The target is a flavoprotein oxidoreductase from an Afipia species.

Target sequence: MDGGVAMTHEIRPTVGAQDFMLGMRQVVSSVAIVTARADGVRNGLTATAVCSVSAEPPTILVCVNRNASAEPLIAAGGCFGVNFLADTQEAIARAFSTSKLSADQRFEQGAWREIVTGAPILDGAVASFDCSVREQIVAGTHHIYIGRVMAASFVDQGALLYRSGTFRRLGQLDCSEKSSAASG

Starting binder sequence: DYIEFDDVMTEEDFKEYLKDYPFVAKKYEKLGGKIPKKDKFALLAFYLEQPGEKLLKKAKELLKKN

All structures here are computed, and each change in binding reflects a prediction model's assessment of that variant's interface, not a measurement.

The first mutant combines I3F and E4M in the binder's N-terminal loop, and predicted binding is improved. I3 only grazes target Y162, whereas F3 lies against target F20, M21 and M24 and makes a backbone hydrogen bond to T48. M4 reaches target H142, where the glutamate had no steady partner. Better nonpolar burial is a plausible cause, though the substitutions cannot be credited separately. This mutant becomes the parent sequence.

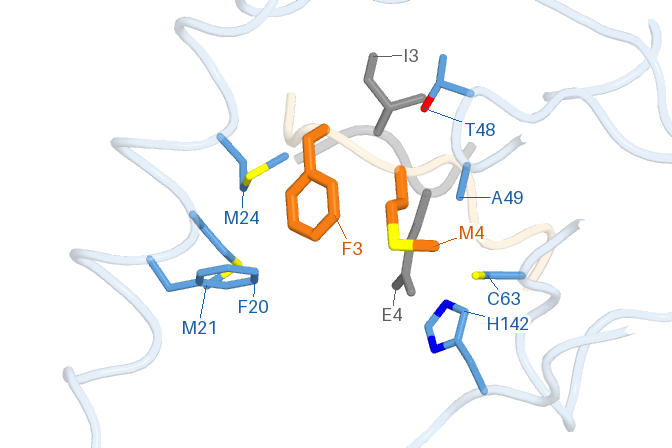
I3F and E4M beside target F20, M21, M24, T48 and H142, with old side chains gray, new ones orange and target residues blue. Each close-up shows one of several predicted models, with close polar atoms joined by dashes; only those that persist from model to model count as bonds in the text.

Together, D6N, D7N, M9W and D13F are predicted to destabilize the complex severely, leaving no reliable binding mode. In the parent sequence, binder D6 hydrogen-bonds to target H142, D7 bonds to target S69 and forms a salt bridge with R106, and M9 rests on target S99. Asparagine cannot keep that salt bridge, but the two bulky newcomers may also be responsible. None is kept.

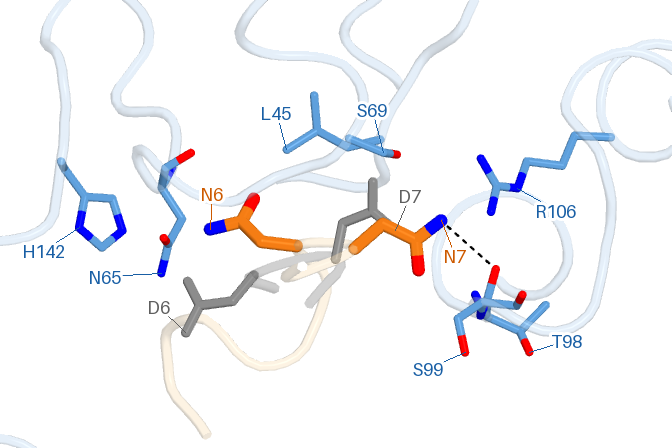
D7N and D6N with target L45, N65, S69, S99, R106 and H142.

With Y2D, F5D, M9S and L55G, the modelled interaction gets far weaker and the binder cannot be placed with confidence. Binder F5 normally sits among target T46, T48, S97, Y162 and F167, where a carboxylate would probably be costly to bury. L55G also removes the side chain that covers target V41, and glycine may loosen the binder's fourth helix. The parent sequence stands.

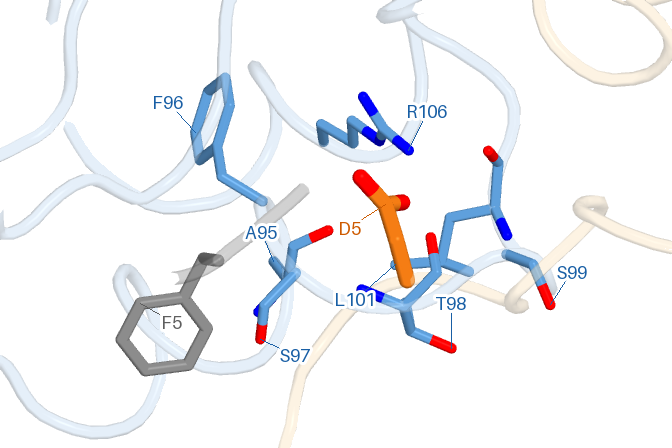
F5D, laid onto the earlier design's pose, near target F96, S97 and T98.

The set M4L, Y21M, K40L and Y47M is predicted to be very harmful, and is discarded. Binder Y21 had hydrogen-bonded to target Q105 and the backbone of K100 and S102, and binder K40 to target N67. Methionine and leucine are poor substitutes for such polar groups, but with no trustworthy model of the complex, the cause stays open.

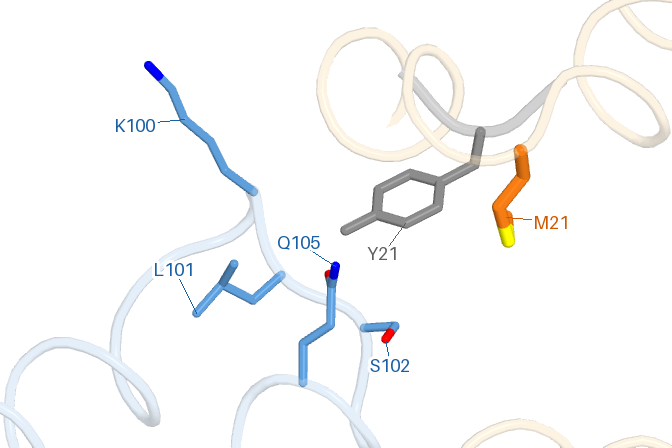
Y21M, laid onto the earlier design's pose, beside target K100, L101, S102 and Q105.

Pairing D13N with F46M is expected to reduce affinity sharply, and no dependable pose emerges. Binder D13 only skims target S99, while F46, on the third helix, nestles among target V41, N43, S69, L73 and A103. Losing that broad, rigid ring seems the likelier problem. Neither substitution is retained.

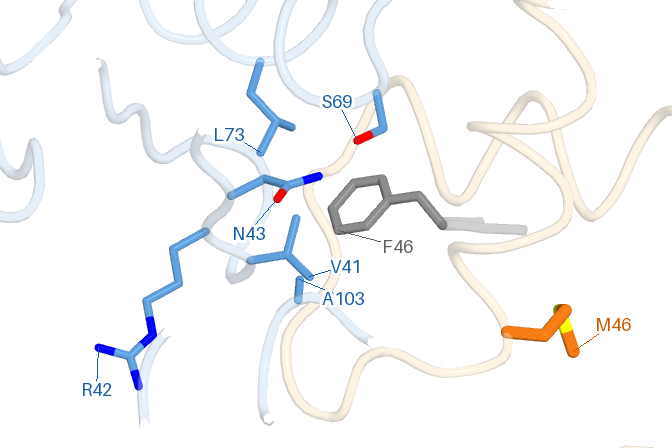
F46M, laid onto the earlier design's pose, among target V41, N43, S69, L73 and A103.

After Y2M and D39N, predicted binding is essentially unchanged. M2 settles against target M21, where the tyrosine had only marginal contacts, while binder residues 39 and 40 both let go of target N67. These changes may cancel, or may simply matter little. The parent sequence stays.

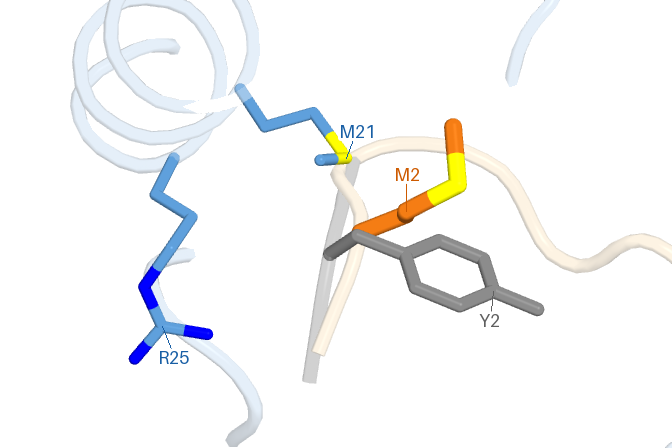
Y2M near target M21 and R25.

D1E with F5Y makes the modelled interaction much weaker, and is dropped. Binder residue 1 loses its backbone hydrogen bond to target R25. More strikingly, Y5 leaves the phenylalanine's pocket and lies against target H142, which suggests that the pocket accommodates an added hydroxyl poorly.

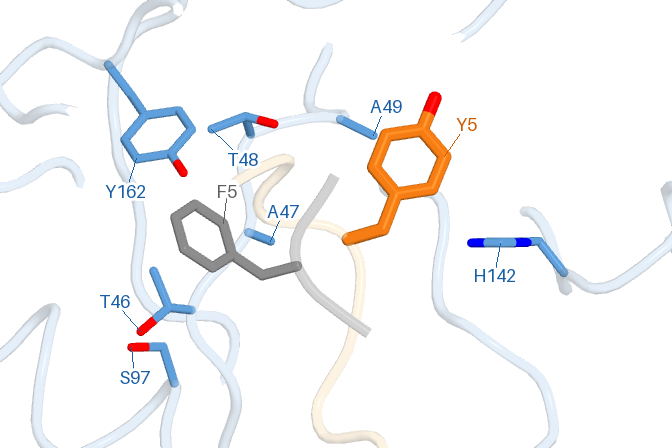
F5Y with target T46, T48, S97, H142 and Y162.

The combination of E12K and Y21H is expected to enhance affinity. Binder residue 12, on the first helix, has no steady target contact before or after. H21 keeps the hydrogen bond to target Q105 but gives up those to the K100 and S102 backbone. The contacts therefore do not explain the gain. Both substitutions enter the parent sequence.

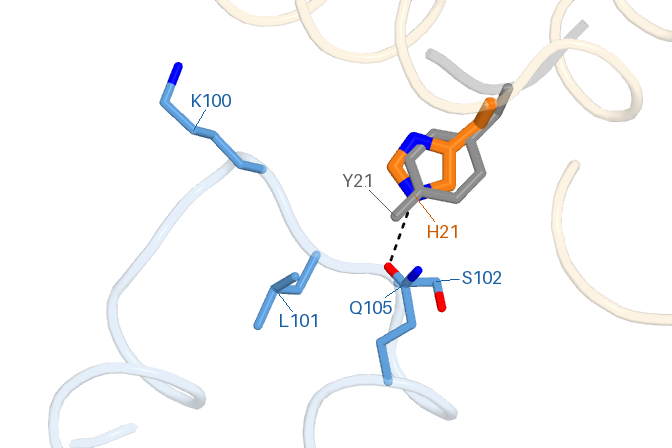
Y21H beside target K100, L101, S102 and Q105.

M4E and D39G are predicted to be harmless, though no improvement. Binder M4, which in the current parent sequence leans on target Y162, gives way to a glutamate that hydrogen-bonds to the same residue. G39 loses touch with target N67. The pair is not carried forward.

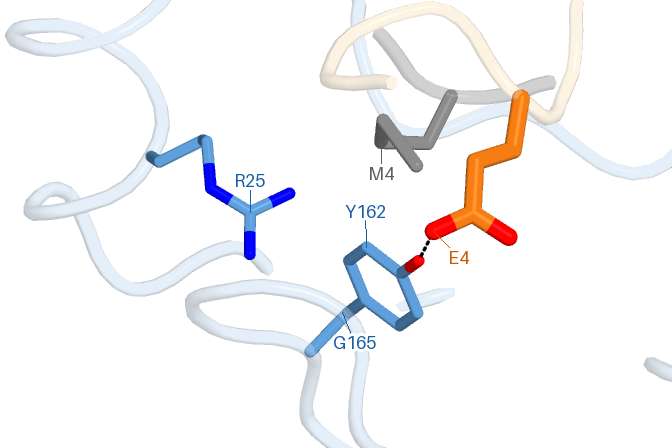
M4E near target R25, Y162 and G165.

For D13M with D39F, predicted binding is greatly reduced, so the parent sequence is kept. M13 still touches target S99, F39 finds no steady partner, and binder K40 loses its bond to target N67. That loss was tolerated earlier, so the contacts account poorly for the drop. Trading two charges for largely exposed hydrophobic groups may be the cost.

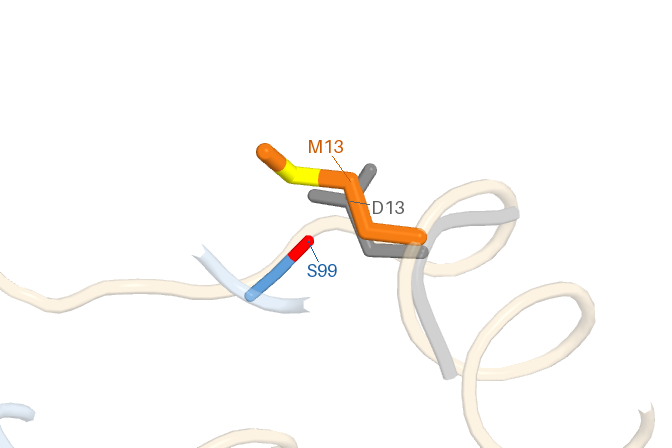
D13M next to target S99.

M4R and Y17F together are predicted to destabilize the complex greatly, and the binder's placement becomes uncertain. Arginine would bring a positive charge near target R25. Binder Y17, on the first helix, lies against target K100 and S102, a polar spot that may suit its hydroxyl. Either could be at fault, and both are set aside.

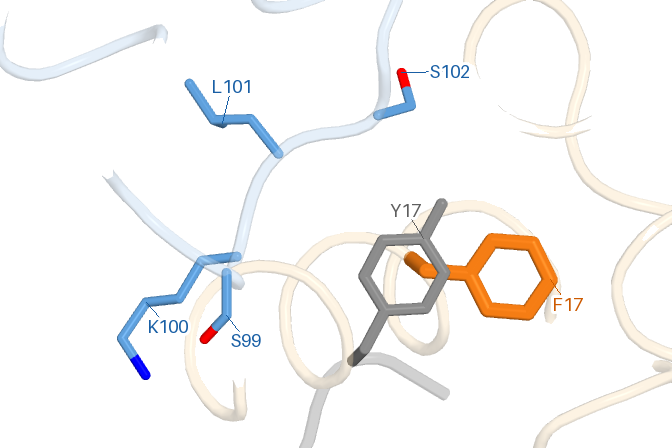
Y17F, laid onto the earlier design's pose, beside target S99, K100, L101 and S102.

The modelled interaction gets much weaker with Y2K, F5Y, L43T and E49L, and none is adopted. Y5 stays in the pocket this time, though without touching target T48. K2 gives up the tyrosine's contact with target F20, M21 and M24, T43 only brushes target S69 and P72 where leucine sat snugly, and L49 loses the hydrogen bond to the backbone of target A103. Binder D7 also sheds some of its contacts, so the damage is probably shared.

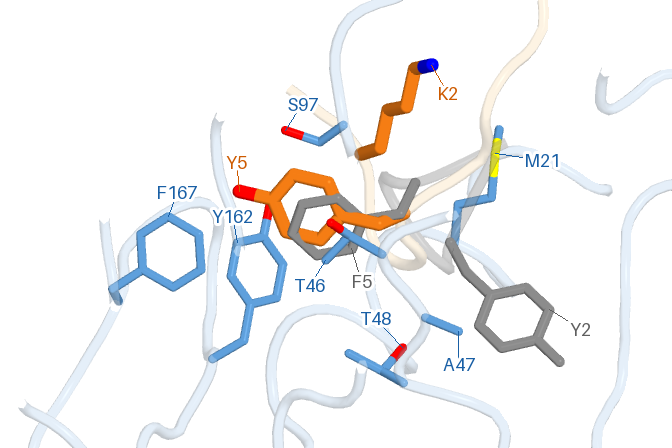
F5Y and Y2K with target M21, T46, T48, S97, Y162 and F167.

Combining M4E, G33K, A42S and L55F is predicted to be helpful. E4, the starting residue restored, hydrogen-bonds to target Y162 and now also forms a salt bridge with target R25. F55 covers target V41 as leucine did, S42 remains at the edge of the interface, and K33 has no steady target contact. The salt bridge is an attractive explanation, but M4E brought no gain alongside D39G, so the other substitutions may contribute. This becomes the parent sequence.

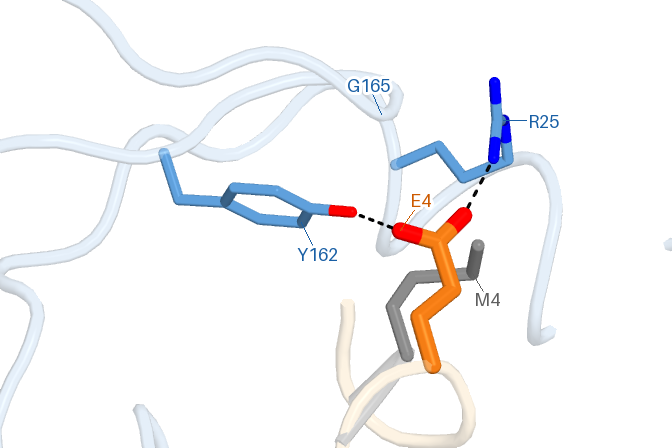
M4E with target R25, Y162 and G165.

With H21N and D39E, predicted binding is reduced. Binder residue 21 only grazes the target's K100 to Q105 stretch, whether as histidine or asparagine, and binder residues 39 and 40 again release target N67. Since that release can be harmless, the contacts offer no clear cause. The parent sequence is retained.

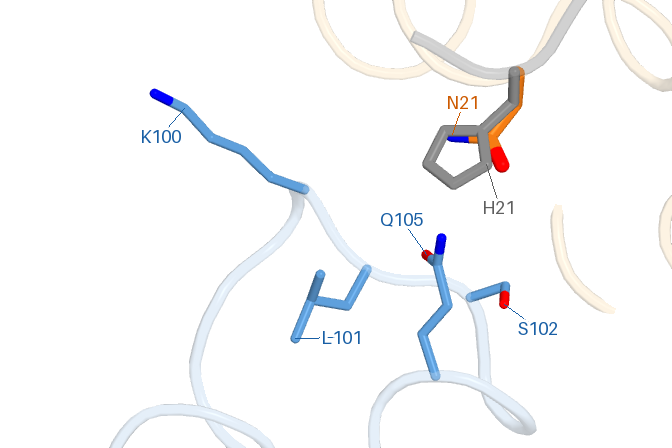
H21N near target K100, S102 and Q105.

D7F and Q50R are expected to reduce affinity substantially. F7 abandons the aspartate's site by target L45 and A68, forfeiting the hydrogen bonds to S69 and the salt bridge with R106, and rests on S99 instead. Binder R50 keeps its contact with target V41 and gains a salt bridge with D104, apparently too little to compensate. Neither is kept.

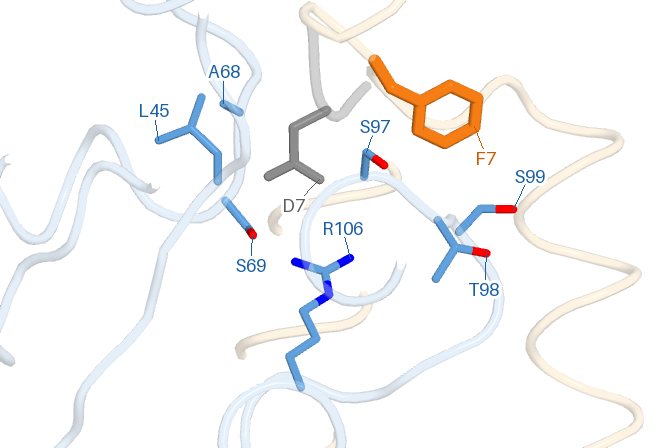
D7F with target L45, A68, S69, S99 and R106.

D1L with D39H leaves predicted binding about where it was. Binder D1 had only glancing contacts with target R25, S29 and T48, and L1 has no steady ones. The links from binder residues 39 and 40 to target N67 disappear once more, suggesting that they are dispensable. The parent sequence is unchanged.

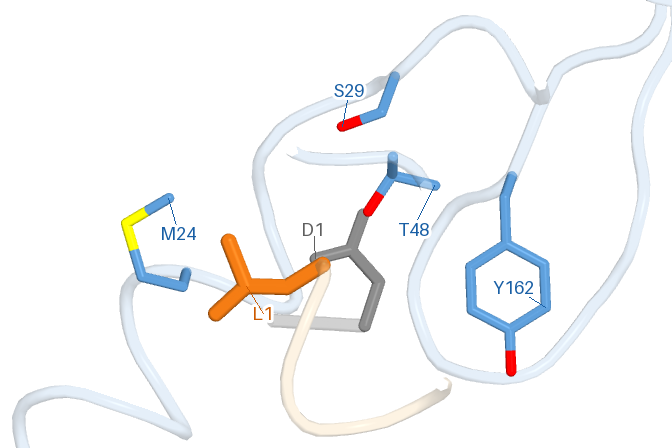
D1L near target M24, S29, T48 and Y162.

The best design overall is the mutant that introduced M4E, G33K, A42S and L55F. It differs from the start by I3F, E12K, Y21H, G33K, A42S and L55F, has a confidently modelled interface, and is predicted to bind far better.

Final binder sequence: DYFEFDDVMTEKDFKEYLKDHPFVAKKYEKLGKKIPKKDKFSLLAFYLEQPGEKFLKKAKELLKKN

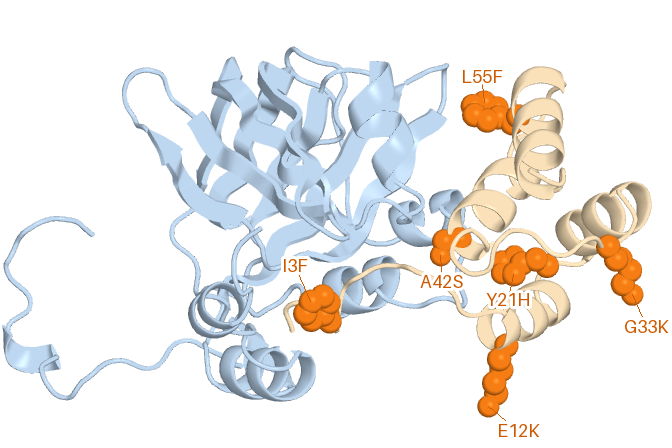
The final complex, with the target pale blue, the binder pale orange and side chains that differ from the start as orange spheres.

The predictions favor a binder whose N-terminal loop supplies both rings and acids: aromatics at positions 2 and 3 against target M24 and M21, glutamate at 4 by target R25 and Y162, phenylalanine at 5 by target Y162 and F167, and aspartate at 7 for target S69 and R106. From the helices, they favor leucine at 43 on target P72, phenylalanine at 46 between target V41 and L73, glutamate at 49 for the backbone of target A103, and a large hydrophobic residue at 55 over target V41. Tyrosine at 17 and histidine at 21 suit the polar stretch around target K100, while binder positions 1 and 39 tolerate some variation.

Every substitution was tested in company, so individual assignments remain inferences. With that caution, the predictions argue against a hydroxyl or charge at binder position 5, removing the acid at 7 or the ring at 46, arginine at 4, and hydrophobic replacements for the aspartate at 13.